Student: The target is a bacterial S-adenosylmethionine decarboxylase: MLGCEWIIDAYGCDPDRLRDLEVMIGLCETIVEQLELHVVGKPVWHQFPGHAGVTGLYLLSESHLACHTYPEVRVATLNLYCCRWIQERPWNELLSEILGASHCDVVSLTRGRNANLNSSPSKESDR

The starting nanobody is: EVQLVESGGGVVQPGRSLRLSCAASGLYFSLYVMHWVRQAPGKGLEWIGNINYRGKTSYNPSLKSLVTISRDDSTNTLYLQMNSLRAEDTAIYYCARSFAGVERFDYWGKGTLVTVSS

A model of the two together, with the target as the first chain:
Amino acid sequence: MLGCEWIIDAYGCDPDRLRDLEVMIGLCETIVEQLELHVVGKPVWHQFPGHAGVTGLYLLSESHLACHTYPEVRVATLNLYCCRWIQERPWNELLSEILGASHCDVVSLTRGRNANLNSSPSKESDR
Amino acid sequence: EVQLVESGGGVVQPGRSLRLSCAASGLYFSLYVMHWVRQAPGKGLEWIGNINYRGKTSYNPSLKSLVTISRDDSTNTLYLQMNSLRAEDTAIYYCARSFAGVERFDYWGKGTLVTVSS
Repeated sequence: MLGCEWIIDAYGCDPDRLRDLEVMIGLCETIVEQLELHVVGKPVWHQFPGHAGVTGLYLLSESHLACHTYPEVRVATLNLYCCRWIQERPWNELLSEILGASHCDVVSLTRGRNANLNSSPSKESDR
Repeated sequence: EVQLVESGGGVVQPGRSLRLSCAASGLYFSLYVMHWVRQAPGKGLEWIGNINYRGKTSYNPSLKSLVTISRDDSTNTLYLQMNSLRAEDTAIYYCARSFAGVERFDYWGKGTLVTVSS
């Protein structure tokens, strides 16, 4: 495989936290720190008029992390792509703690699994 | 509910050492940067330092040689070691938490009083 993607939808979040840029920065910085990821440059953030949802984008040395919040429906969405295997986080605990989420849908996808690497056995993934 | 409870305060003679504890509950302790802050009588708040989940510490430069912060994630406890105490170290000592990369504190303890006197 060439990469791994985590797609996370958090439901029932506290809308005040979803409007709070510093909370969302803290969430993303916590993810980056705990997964030992390396930020390249400065993250880009934007807060929308109206419902004051937040969107953010991190360029990482091996990946990228993005998030987007919908305070009006109490939802946060995140996606993390990495060119190496990332051990599964307890996403429910993290998002419940930081955003007040009541439930999270988590999908992991292998990317580039059909790239023709059959000339060498795969190395064991980082665990 | 989040609770941060400081302990270990009391009356101590000048020149002695003292270790304060902060017991944390109702939170995922290892997710947060933990801080110590103090307030001397009639003064504003003074930041002492912090420690992240990997044990990396940062200190107020004026206090750096006098204090050591540590954490024990198995007991959800934050510590402040203070050495060579002087009367000006008399203060209420608080623990507080923040997110990584964010300077805002979202929870504080009630504090523990340290009085340095003969």

Where is the site?

Tutor: It is a mostly helical surface, spanning target residues D20 to E36 and E93 to I98, that mixes acidic and hydrophobic side chains. Numbering is sequential along each chain, not an antibody scheme. All structures and binding effects here are computed estimates that experiments would need to confirm.

Student: Does L31→I in CDR1 make the binder stick better?

Tutor: Yes, predicted binding improves, and this becomes the template. The starting design has no reliably modelled position, whereas I31 now rests against target L94 and I98. Isoleucine's shape may suit that hydrophobic patch better.

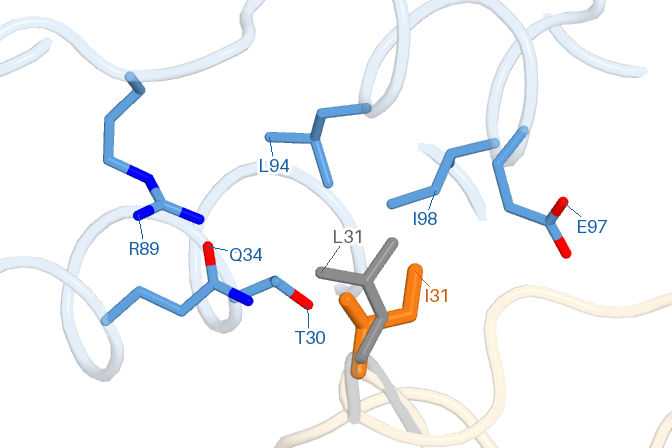
L31→I near target L94 and I98, with the old side chain gray, the new one orange and target residues blue. These views use one predicted model apiece and draw its polar contacts as dashes; only those that persist from model to model count as bonds in the text.

Student: Weaker or stronger: the binder with Y28→L in CDR1?

Tutor: Stronger in the prediction, so the swap is kept. Both residues lie against target E93 and E97 and hydrogen-bond to E97 through their backbone, so the contacts don't explain the gain.

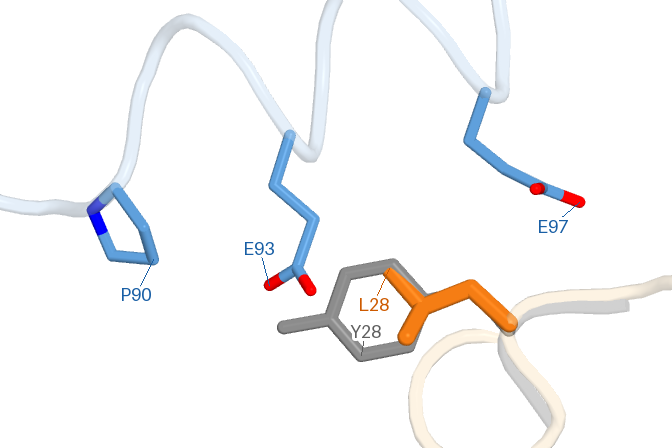
Y28→L beside target P90, E93 and E97.

Student: Would L27→N, next door, compromise the binder's hold?

Tutor: Yes, the predicted hold is far weaker. Either residue only grazes target E97, but binder L28 loses its backbone hydrogen bond to E97. Perhaps the leucine helps position the loop.

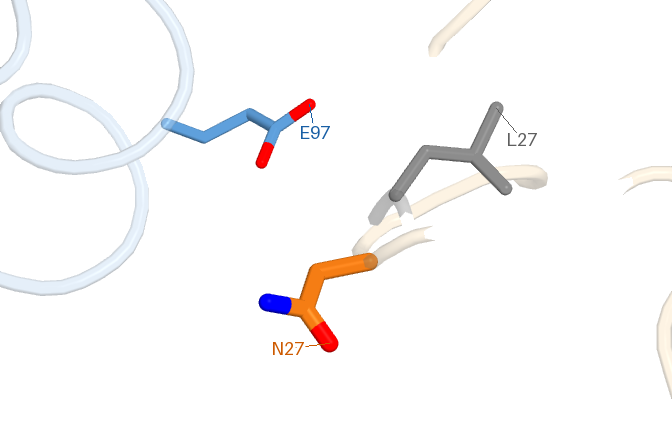
Binder L27→N near target E97.

Student: Does V102→K in CDR3 improve binding?

Tutor: No, computed binding is much worse. Valine nestles against target E22 and I25, while the lysine design cannot be placed reliably. Despite the acid nearby, a long, charged side chain seems unsuited here.

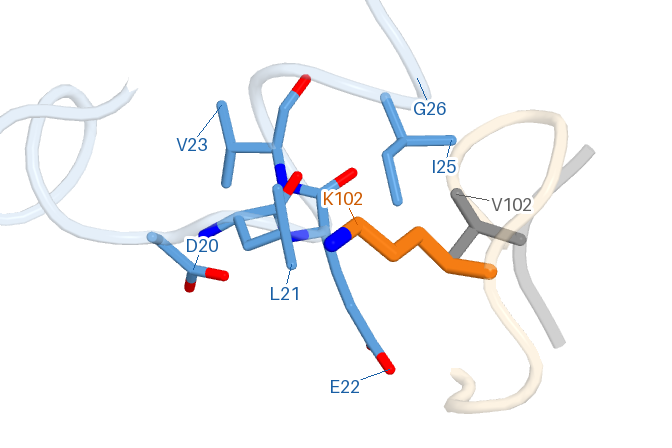
V102→K laid onto the template's pose, near target E22 and I25.

Student: Weaker or stronger with R104→K in CDR3?

Tutor: Weaker, by prediction. Arginine forms salt bridges with target D20 and E22, and lysine keeps only the one to E22. Arginine's broad, forked tip probably spans the two acids better.

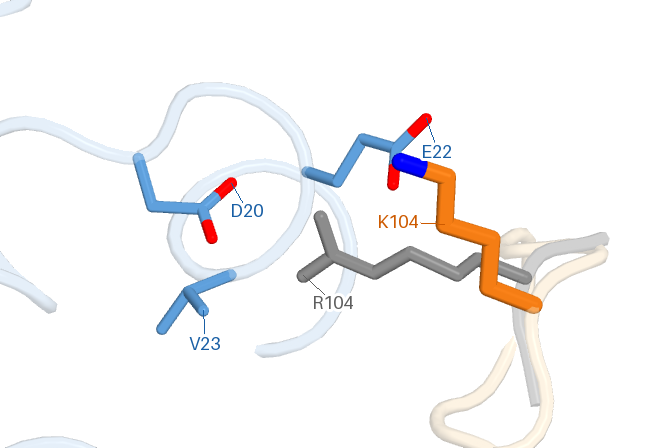
R104→K beside target D20 and E22.

Student: Would R54→L in CDR2 loosen the hold?

Tutor: Yes, it is expected to. Arginine makes a salt bridge with target E36 and a hydrogen bond to the backbone of E33. Leucine's side chain can make neither and finds no lasting contact.

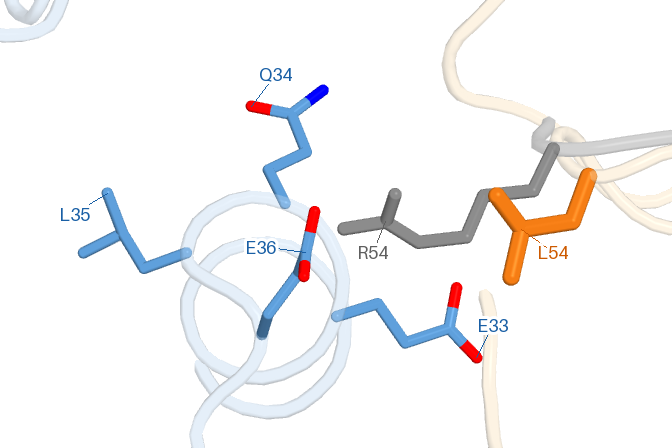
R54→L near target E33 and E36.

Student: Does F99→I in CDR3 help the binder stick?

Tutor: No, predicted binding falls sharply. Phenylalanine covers target V23, G26 and I98, but isoleucine leaves the binder's placement uncertain. Being hydrophobic is apparently not enough here.

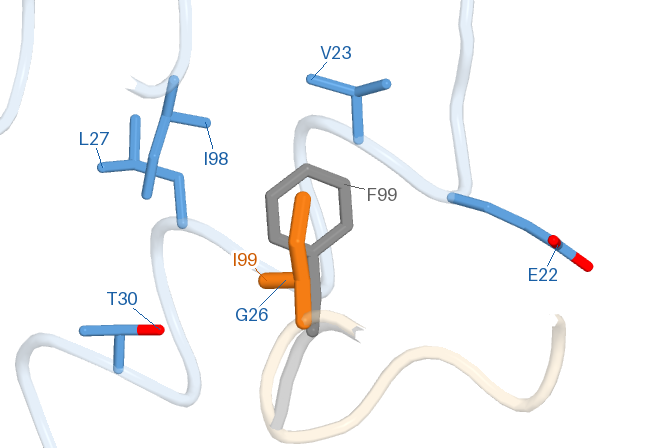
F99→I laid onto the template's pose, near target V23, G26 and I98.

Student: Weaker or stronger if I31→L restores the starting residue?

Tutor: Weaker in the model. Isoleucine contacts target I98 in this template, while leucine lies against L94 and E97 instead. This agrees with the first comparison and suggests that reaching I98 matters.

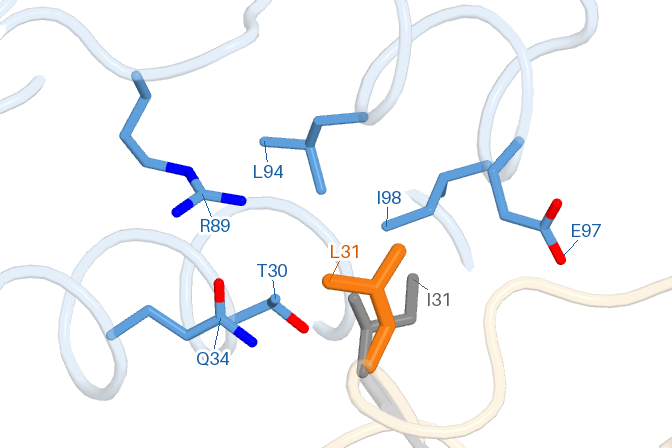
I31→L beside target L94, E97 and I98.

Student: Would F99→H, G101→T and R104→K together compromise the hold?

Tutor: Yes, the predicted loss is large. In the template, F99 covers hydrophobic surface, G101 brushes target I25 and E29, and R104 pairs with target D20 and E22. This design has no dependable pose. R104→K is unfavorable alone, but the other swaps' shares cannot be separated.

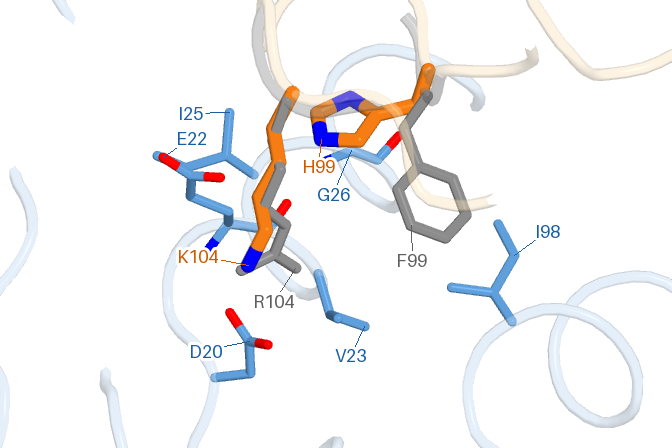
F99→H and R104→K laid onto the template's pose, near target D20, E22, G26 and I98.

Student: Does L27→F make the binder stick better?

Tutor: No, predicted binding stays roughly where it is, so the template keeps leucine. Both residues merely skim target E97. The salt bridge from binder R97 to target E97 disappears, without an evident net cost.

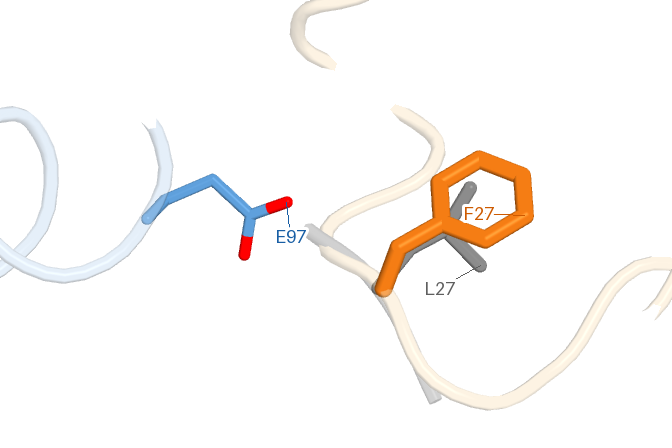
Binder L27→F near target E97.

Student: Weaker or stronger with L27→K in CDR1, plus Y53→H and R54→N in CDR2?

Tutor: Weaker, as modelled. K27 still hardly reaches the target. Y53 lies against target E33 and Q34 and hydrogen-bonds to their backbone, whereas H53 engages only E33. N54 loses arginine's contacts, and binder L28 loses its hydrogen bond to target E97. No single swap can take the blame.

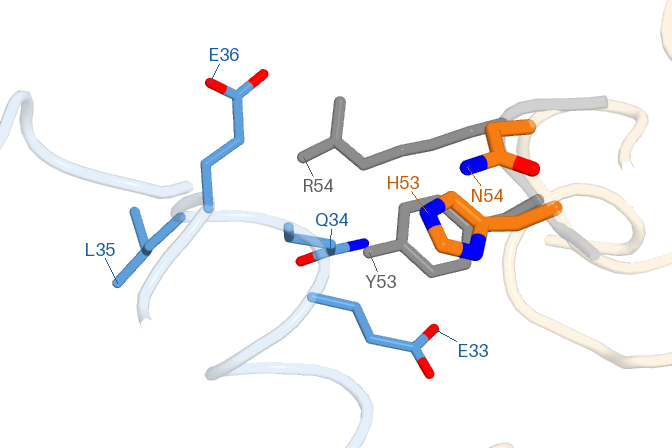
Y53→H and R54→N near target E33, Q34 and E36.

Student: Would V102→R weaken the hold?

Tutor: Yes, severely, according to the prediction. Valine's fit against target E22 and I25 gives way to an uncertain pose. As with lysine, a long, positive side chain seems a poor match.

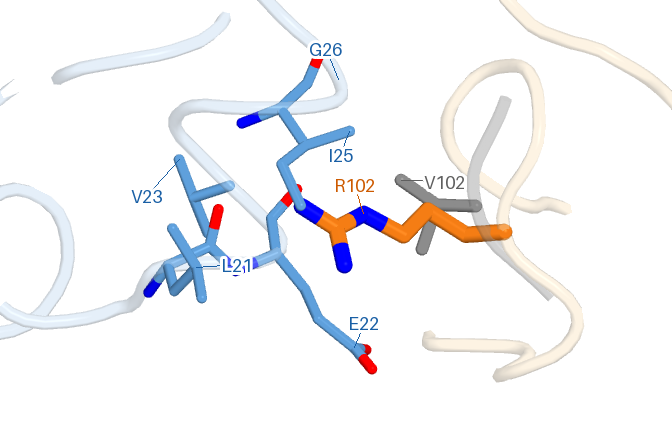
V102→R laid onto the template's pose, near target E22 and I25.

Student: Does F99→L improve binding?

Tutor: Yes, predicted binding improves, and this design becomes the template. Leucine gives up target V23 but keeps G26 and I98, while binder I31 gains contact with target E97. Leucine branches farther from the backbone than isoleucine, which may explain their opposite results.

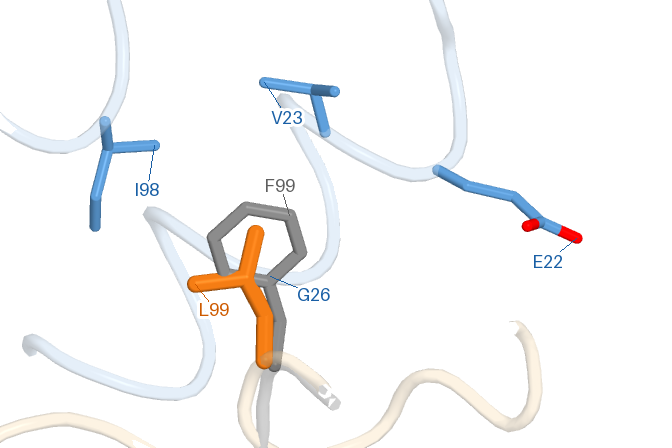
F99→L beside target V23, G26 and I98.

Student: Weaker or stronger with V102→G?

Tutor: Far weaker, by prediction. Glycine has no side chain to replace valine's against target E22 and I25, and makes no stable contact. With the lysine and arginine results, this suggests a need for compact hydrophobic bulk.

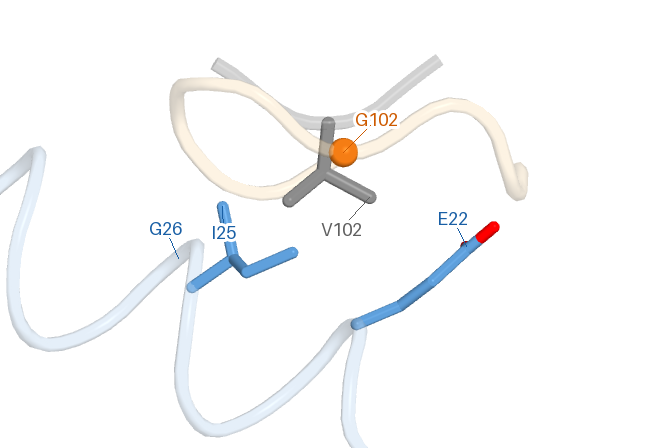
V102→G near target E22 and I25.

Student: Would Y32→K in CDR1 compromise the hold?

Tutor: Yes, the expected hold is much poorer. Tyrosine leans on target E97 and hydrogen-bonds to it, while the lysine design has no trustworthy placement. An opposite charge apparently cannot replace the ring and its hydroxyl.

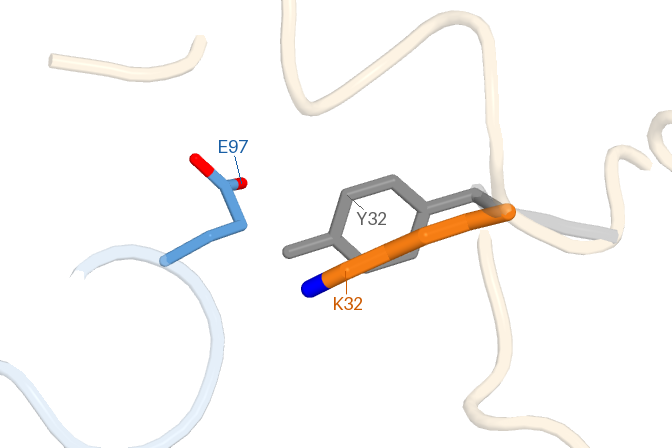
Y32→K laid onto the template's pose, near target E97.

Student: Does R54→Q help the binder stick?

Tutor: No, computed binding worsens. The salt bridge to target E36 goes, and glutamine only brushes E33 and E36. Leucine also falls short here, so arginine's charge and reach probably matter.

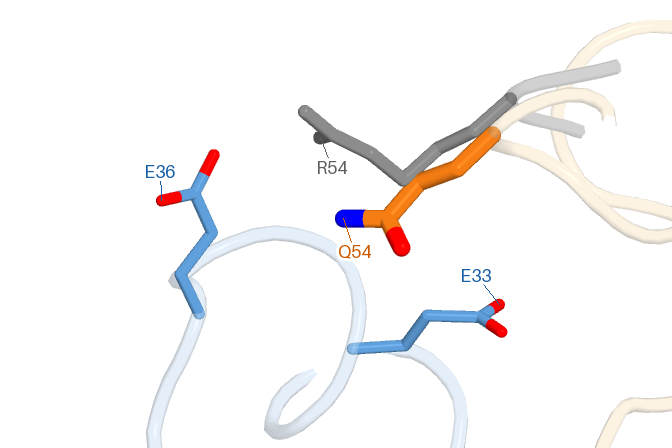
R54→Q near target E33 and E36.

Student: Weaker or stronger with N52→R and Y53→S in CDR2, plus A100→P in CDR3?

Tutor: Stronger in the prediction, and all three enter the template. N52 has no consistent contact, whereas R52 forms a salt bridge with target E33. S53 hydrogen-bonds to E33 but gives up tyrosine's contacts with Q34. P100 keeps alanine's contact with target E29 and adds T30. Binder I31 also gains target T30 while losing E97. The salt bridge plausibly helps, but no swap is tested alone.

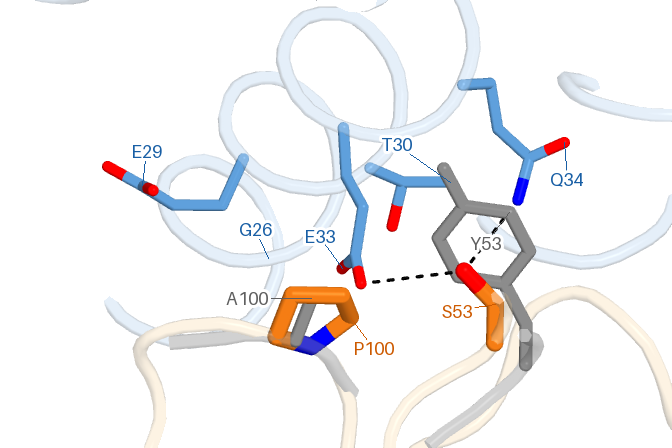
A100→P and Y53→S near target E29, T30, E33 and Q34.

Student: Would S53→G loosen the hold?

Tutor: Unlikely; the predicted hold stays about the same, and the template keeps serine. Glycine loses the hydrogen bond to target E33 and scarcely touches it, suggesting that this bond adds little.

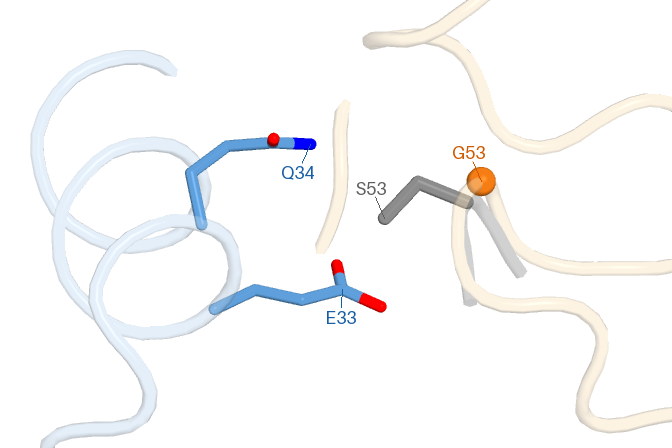
S53→G near target E33 and Q34.

Student: Which design comes out best overall?

Tutor: The one carrying Y28→L, L31→I, N52→R, Y53→S, F99→L and A100→P: EVQLVESGGGVVQPGRSLRLSCAASGLLFSIYVMHWVRQAPGKGLEWIGNIRSRGKTSYNPSLKSLVTISRDDSTNTLYLQMNSLRAEDTAIYYCARSLPGVERFDYWGKGTLVTVSS

Its interface is confidently modelled, and its predicted binding is far better than the starting design's.

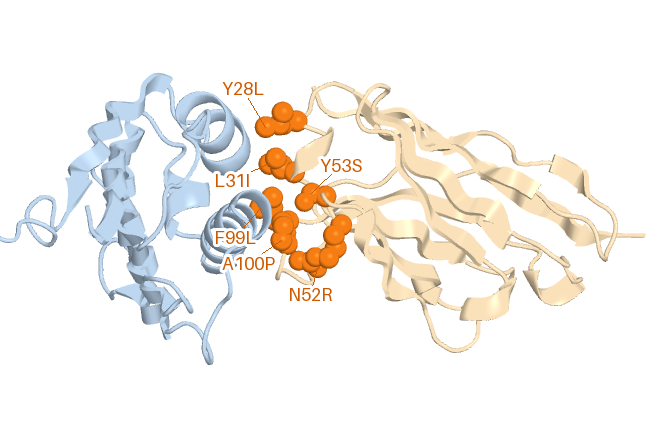
The final complex, with the target pale blue, the binder pale orange and side chains that differ from the start as orange spheres.

Student: What does this target want from a binder?

Tutor: The predictions favor closely fitted hydrophobic side chains on the helices: binder I31 against target T30, L94 and I98, binder L99 against G26 and I98, and binder V102 against E22 and I25. They also favor binder L28 and Y32, which both touch and hydrogen-bond to target E97.

Arginines suit the surrounding acids, with binder R54 facing target E36 and binder R104 facing D20 and E22. Binder R52, S53 and P100 are supported as a group, though position 53 tolerates glycine.

The predictions argue against adding positive charge just because the site is acidic, as with lysine at binder position 32, or lysine or arginine at 102. They also disfavor glycine at 102, isoleucine at 99, leucine at 31, and asparagine at 27, even though that position hardly meets the target.